The target is TonB from Yersiniaceae: MFKPLMLSIALALCACTASNAPQGPKPKPISRLNPNYPVYAVDNKIEGYVKLRYDVGADGKVSEVRILDAQPRGLFEDKVIAAMAQWRFEKNQPYKDVDMTVRFKMASAEML

The starting binder is a nanobody: EVQLVESGGGLVQAGGSLRLSCVASGITLRTGFLAWYRQPPGNERDWVATITRNYTNYADSVKGRFTVSRDNAKNTLYLQMNSLEPEDTATYYCWDMKNDIWGQGTLVTVSS

The predicted pose of the binder on its target:
Amino acid sequence: MFKPLMLSIALALCACTASNAPQGPKPKPISRLNPNYPVYAVDNKIEGYVKLRYDVGADGKVSEVRILDAQPRGLFEDKVIAAMAQWRFEKNQPYKDVDMTVRFKMASAEML
Amino acid sequence: EVQLVESGGGLVQAGGSLRLSCVASGITLRTGFLAWYRQPPGNERDWVATITRNYTNYADSVKGRFTVSRDNAKNTLYLQMNSLEPEDTATYYCWDMKNDIWGQGTLVTVSS
Repeated sequence: MFKPLMLSIALALCACTASNAPQGPKPKPISRLNPNYPVYAVDNKIEGYVKLRYDVGADGKVSEVRILDAQPRGLFEDKVIAAMAQWRFEKNQPYKDVDMTVRFKMASAEML
Repeated sequence: EVQLVESGGGLVQAGGSLRLSCVASGITLRTGFLAWYRQPPGNERDWVATITRNYTNYADSVKGRFTVSRDNAKNTLYLQMNSLEPEDTATYYCWDMKNDIWGQGTLVTVSS
């Protein structure tokens, strides 16, 4: 565990690791392809969303995806995961816990 | 060189079981975003199952009969197929989504 305010603590540190420090900057995306719309959802005009949290590794790839919510459940998550697996970010800028909502919308009548 | 090699396909009677293996080399599957697909004769590839560290899902047609799993020590993805039916006849492929690498496939034939 590491703390930036531990100048006095660092002098006492004998045998350990540490940190609660904030993360560095979010990596810039190099490419992010959109999820494919599932055929069943297109055929039945189903819209929805997936709320998730993801990590980016030092290799510039998504290292983890945690699904927080999905409506409807079981329909969109696999397409989101497949797309995110191929996203690329700048390397050596690892970052944990990016929140995102992916919305599935079809062409529709005028908004408002 | 990254490679995926499927095995375990063969001829089986309806109601039978098979376990397919997908051995990876050149990458680790531990944090992989992985899937099984199948291509019935004369048809397009169909999604079968997805597995990540935190997520598993199946196509409706195989739920309750198929189980995807991963053995990190052997760097191998498995597909346990139970209660096989003639419509399960296909070439089965594993997919490493992050590297966009497919195996060469293993043929499963289910006789009535």

The site combines a TonB strand, Ser63 to Ile67, with a helix bearing Glu77, Asp78, Ile81, Ala82 and Ala85. The binder's Phe33, in CDR1, lies across both, while CDR2 meets the strand and helix and CDR3 mainly meets the helix. Residues are numbered sequentially along each chain, without an antibody scheme. All structures and binding effects are model predictions, and experiments might disagree. Each trial alters the best binder so far, the incumbent.

The first trial, R53H, replaces a CDR2 arginine that rests against TonB's Glu64. The swap appears to impair predicted binding severely. No reliable placement emerges, perhaps because histidine, shorter and mostly neutral, complements the glutamate poorly.

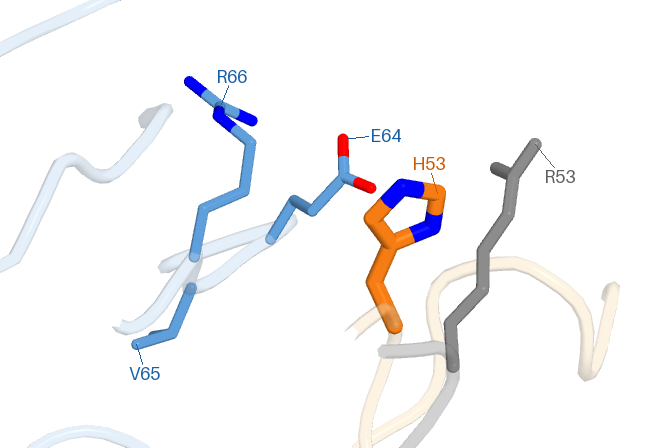
R53H beside TonB's Glu64, Val65 and Arg66, with the old side chain gray, the new one orange and target residues blue. These views use one predicted model apiece and draw its polar contacts as dashes; the text goes by what most predictions agree on, which may be fewer bonds.

Y55N, M97W and D100Y come next, together. The binder's Tyr55 touches TonB's Ile67, Glu77 and Ile81, its Met97 covers Ile81, Ala82 and Ala85, and its Asp100 grazes Gln86. The computed verdict is strongly unfavorable. The complex cannot be modelled with confidence; tryptophan may crowd the helix, but no swap can be blamed individually.

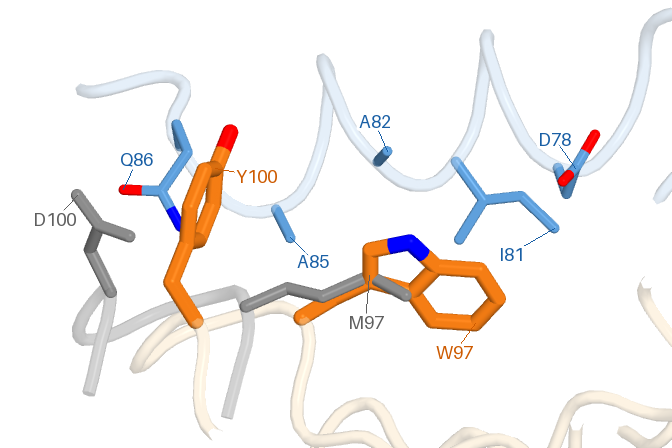
M97W and D100Y near TonB's Ile81, Ala82, Ala85 and Gln86.

The third trial combines N54R, Y55R and W95Y. Besides Tyr55, it replaces Asn54, which hydrogen-bonds to TonB's Glu64, and Trp95, which lies against TonB's Ala82. It seems that this variant binds far less strongly than the incumbent in the model. Its position is uncertain, and three consecutive arginines in CDR2 may be hard to accommodate.

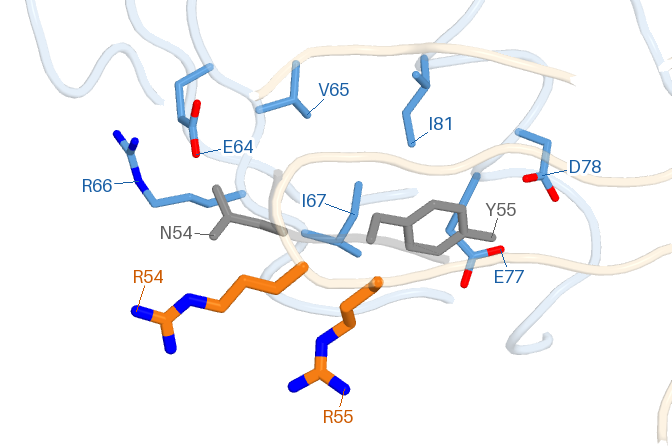
N54R and Y55R, overlaid on the earlier pose, near TonB's Glu64, Arg66, Ile67 and Glu77.

T50G, R53L and N54S alter a threonine that just brushes TonB's Asp78 and two residues that meet its Glu64. Following these swaps, the complex shows greatly impaired predicted binding. No dependable pose results. Weakening both partners of the glutamate is a possible cause, though glycine could also loosen the binder.

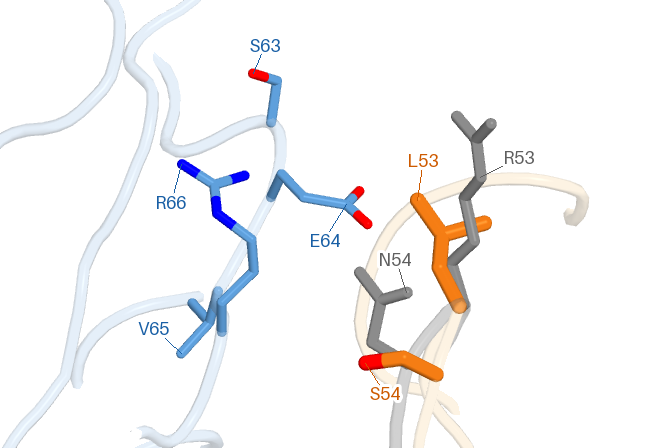
R53L and N54S, overlaid on the earlier pose, beside TonB's Ser63 to Arg66.

K98P replaces a CDR3 lysine that touches TonB's Ala85 and hydrogen-bonds to the Val62 backbone and, through its own backbone, to Arg88. Following the swap, this binder is predicted to bind more strongly, and it becomes the incumbent. Proline keeps the Ala85 and Arg88 contacts but loses the Val62 bond, and the binder's Arg53 stops packing against Glu64. The contacts do not explain the gain; proline may stiffen the loop in a useful shape.

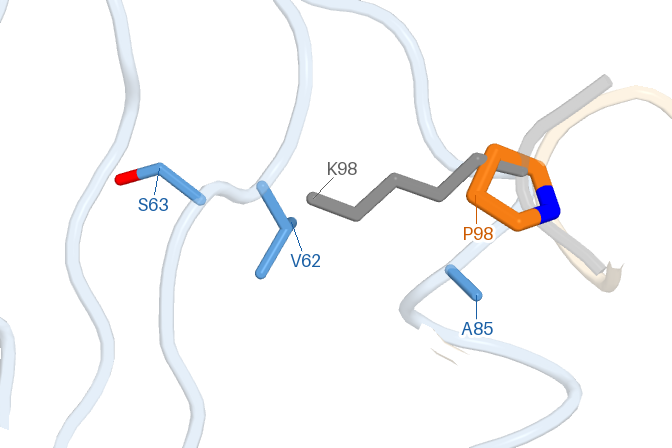
K98P beside TonB's Val62, Ser63 and Ala85.

Y55M exchanges the ring lying against TonB's Ile67, Glu77 and Ile81 for a flexible chain. It appears to impair modelled binding greatly. The docking becomes uncertain, suggesting that a long nonpolar side chain is not enough to stand in for tyrosine here.

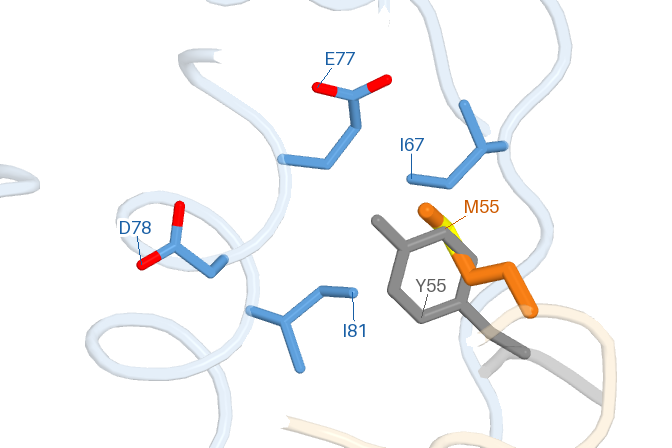
Y55M among TonB's Ile67, Glu77, Asp78 and Ile81.

The seventh trial makes Y55S, M97L and P98R, replacing the same tyrosine, the methionine over TonB's helix and the proline against its Ala85. For this trio, the predicted verdict is favorable, and all three are carried forward.

The pose shifts. The binder's Ser55 hydrogen-bonds to TonB's Glu64 through both side chain and backbone, and Leu97 retains methionine's helix contacts. Arg98 bonds to the Val62 backbone and lies against Ala85 and Lys61, despite the latter's like charge. The backbones of Leu97 and Arg98 both bond to Gln86. In the framework, Tyr37 gains a hydrogen bond to TonB's Asp78 and Trp47 reaches Glu77. Meanwhile Glu64 loses its contact with the binder's Phe33 and a salt bridge with Arg53. The reseating probably underlies the gain, which cannot be assigned to one swap.

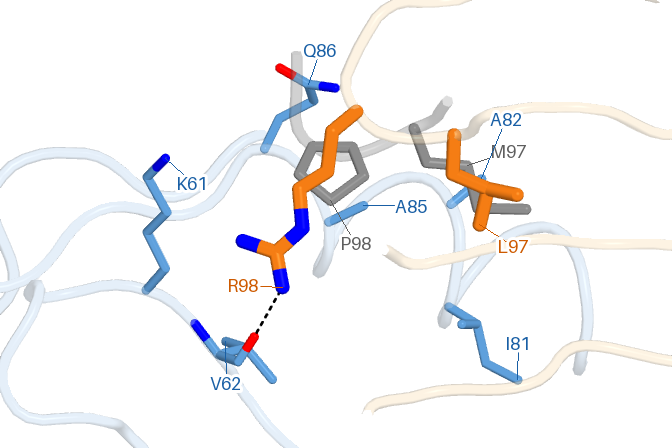
M97L and P98R against TonB's Lys61, Val62, Ile81, Ala82, Ala85 and Gln86.

L97F enlarges the leucine that covers TonB's Ile81, Ala82 and Ala85 and bonds to Gln86. The variant seems, by prediction, to bind far less strongly than the incumbent. It finds no convincing pose. The small alanines probably let the binder approach so closely that leucine or methionine fits where a rigid ring does not.

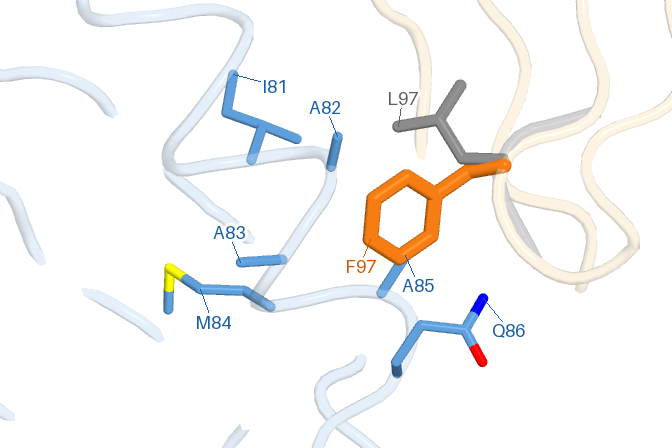
L97F, overlaid on the earlier pose, against TonB's helix from Ile81 to Gln86.

R98M removes the charge from the residue touching TonB's Lys61, Val62, Ala85 and Gln86. Following the swap, the modelled complex shows impaired binding. Methionine keeps Ala85 and the backbone bond to Gln86 but loses Lys61 and Val62. In this pose those contacts seem to outweigh any repulsion from the lysine, although proline managed without them in the earlier one.

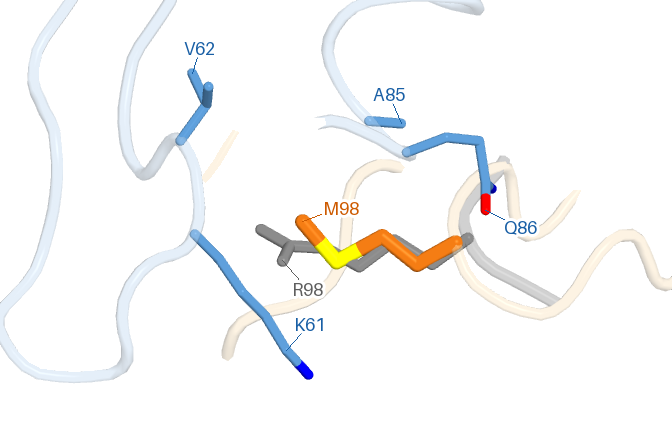
R98M beside TonB's Lys61, Val62, Ala85 and Gln86.

F33I replaces the CDR1 ring spanning TonB's Val62, Ser63, Val65, Ile81 and Ala85. After this swap, the binder is expected to bind much more weakly. Isoleucine touches only Ala85, and presumably lacks the reach and breadth to fill the space between strand and helix.

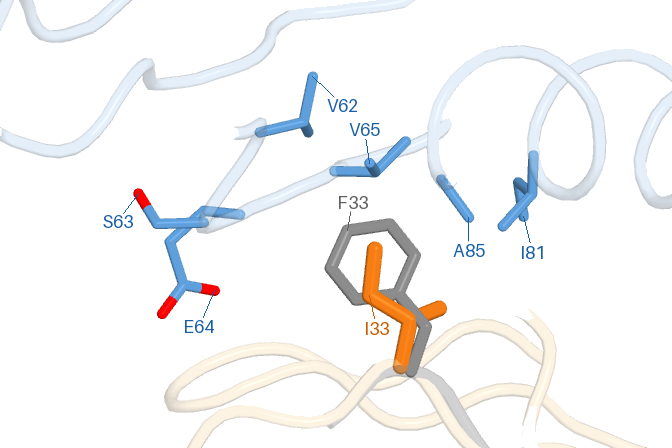
F33I facing TonB's Val62, Ser63, Val65, Ile81 and Ala85.

S55V changes the CDR2 serine whose hydroxyl and backbone both bond to TonB's Glu64. The swap appears to improve predicted binding, and it is kept. Valine preserves the backbone bond and nestles against Glu64 and Arg66, while the binder's Arg53 gains a backbone bond to Glu64. Charged side chains have nonpolar stems, and covering these with a compact group may be worth more than the hydroxyl's bond.

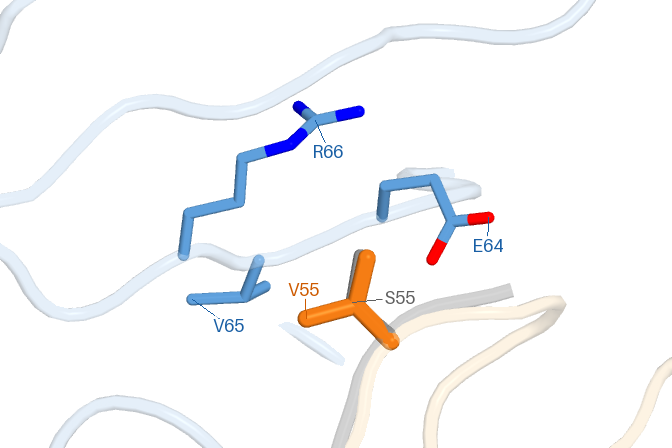
S55V beside TonB's Glu64, Val65 and Arg66.

N57E alters a CDR2 asparagine that hydrogen-bonds to the backbone of TonB's Val65 and Ile67 and touches Ile67 and Ile81. Here the computed verdict is strongly unfavorable. Glutamate keeps the packing and the Ile67 bond but loses Val65. An amide can both donate and accept hydrogen bonds along a strand edge, whereas a carboxylate only accepts and is probably costly to bury.

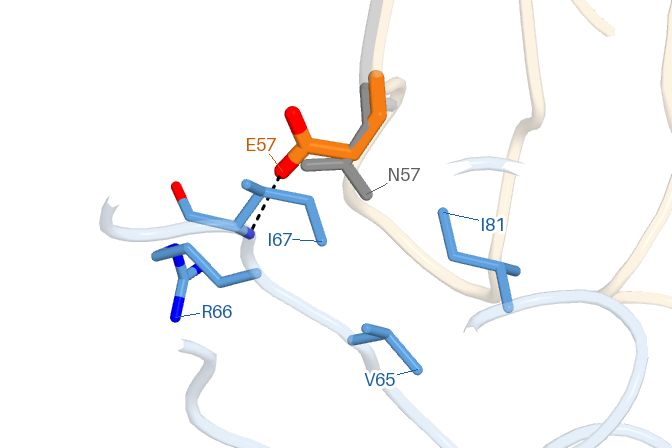
N57E near TonB's Val65, Arg66, Ile67 and Ile81.

F33R returns to the ring between TonB's strand and helix. This variant is predicted to bind far less strongly than the incumbent. No trustworthy complex emerges, plausibly because a charge is ill suited to a patch of valines, isoleucine and alanine.

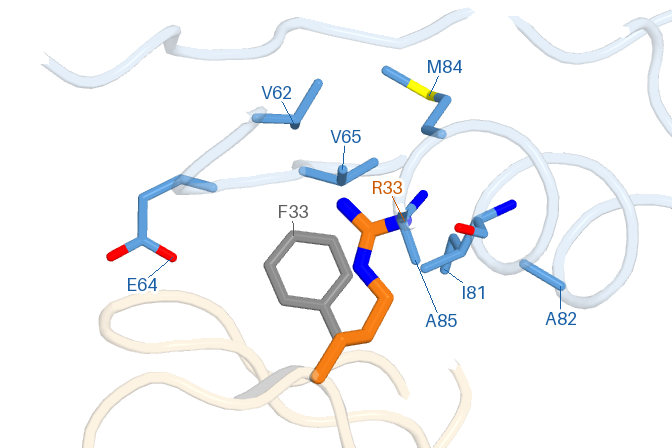
F33R, overlaid on the earlier pose, among TonB's Val62, Val65, Ile81 and Ala85.

T52R, N54K and R98Y are tried together. The binder's Thr52 and Asn54 both hydrogen-bond to TonB's Glu64, with Thr52 also touching Val65, while its Arg98 spans Lys61, Val62, Ala85 and Gln86. Following these swaps, the complex shows sharply impaired predicted binding. The pose is unresolved. Long basic chains may fit around Glu64 less well than short polar ones, though the tyrosine could also contribute.

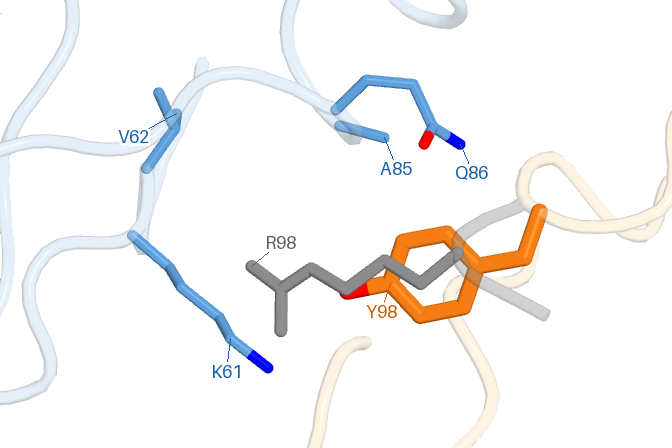
R98Y near TonB's Lys61, Val62, Ala85 and Gln86.

R53N, N57F and R98N replace an arginine whose backbone bonds to TonB's Ser63 and Glu64, the asparagine gripping Val65 and Ile67, and the arginine reaching Val62. With these swaps, the binder is expected to bind far more weakly. Its placement is doubtful. Phenylalanine cannot make asparagine's side-chain bonds, but that loss is not isolated from the others.

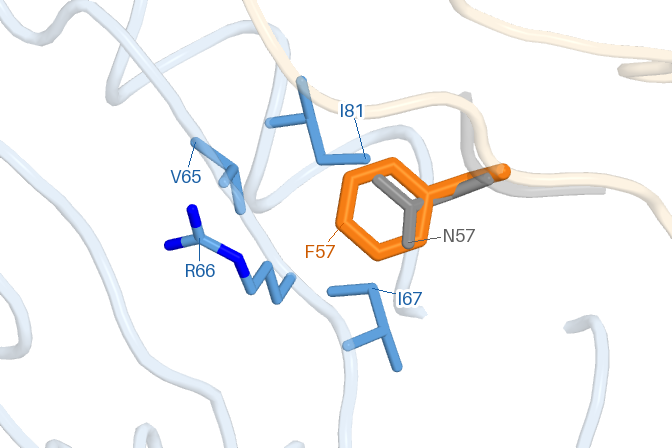
N57F, overlaid on the earlier pose, near TonB's Val65, Arg66, Ile67 and Ile81.

F33L, R53A and N54R change the ring bridging TonB's strand and helix, the arginine against its Ser63 and the asparagine bonded to its Glu64. Together they appear to impair predicted binding severely. Leu33 reaches only Ala85, and Ala53 keeps its backbone bonds but no longer rests against Ser63. Arg54 trades its side-chain bond to Glu64 for packing and sits near the binder's own positive Lys96. The binder's Leu97 also loses TonB's Ala82. The resemblance to F33I suggests that losing the ring contributes.

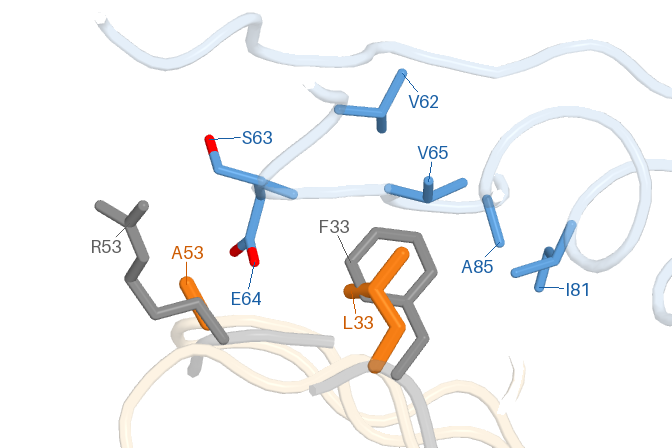
F33L and R53A beside TonB's Val62 to Val65, Ile81 and Ala85.

The best design overall comes from the eleventh trial. It carries Y55V, M97L and K98R relative to the start and is predicted to bind far better, with a confidently modelled interface.

Its sequence is: EVQLVESGGGLVQAGGSLRLSCVASGITLRTGFLAWYRQPPGNERDWVATITRNVTNYADSVKGRFTVSRDNAKNTLYLQMNSLEPEDTATYYCWDLRNDIWGQGTLVTVSS

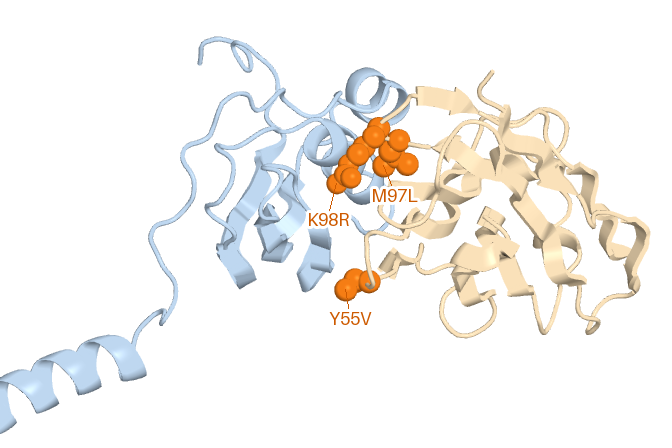
The final complex, with TonB pale blue, the binder pale orange and the side chains that differ from the start as orange spheres.

The predictions favor a binder that fills the nonpolar patch between TonB's strand and helix while hydrogen-bonding along the strand. Phenylalanine at binder position 33 fills that patch, and leucine at 97 and tryptophan at 95 cover the helix. In CDR2, the favored arrangement has short polar residues at 52 and 54 around TonB's Glu64, arginine at 53, a compact valine at 55 and asparagine at 57 to pair with the target's backbone. Arginine at 98 reaches TonB's Val62, while the framework's Tyr37, Trp47 and Asp60 meet the target's Asp78, Glu77 and Arg73. Single swaps argue against a smaller or charged residue at 33, histidine at 53, glutamate at 57, phenylalanine at 97 and methionine at 98, or at 55 in the earlier pose. Adding basic residues around Glu64 also looks unpromising, although that evidence comes only from combined swaps.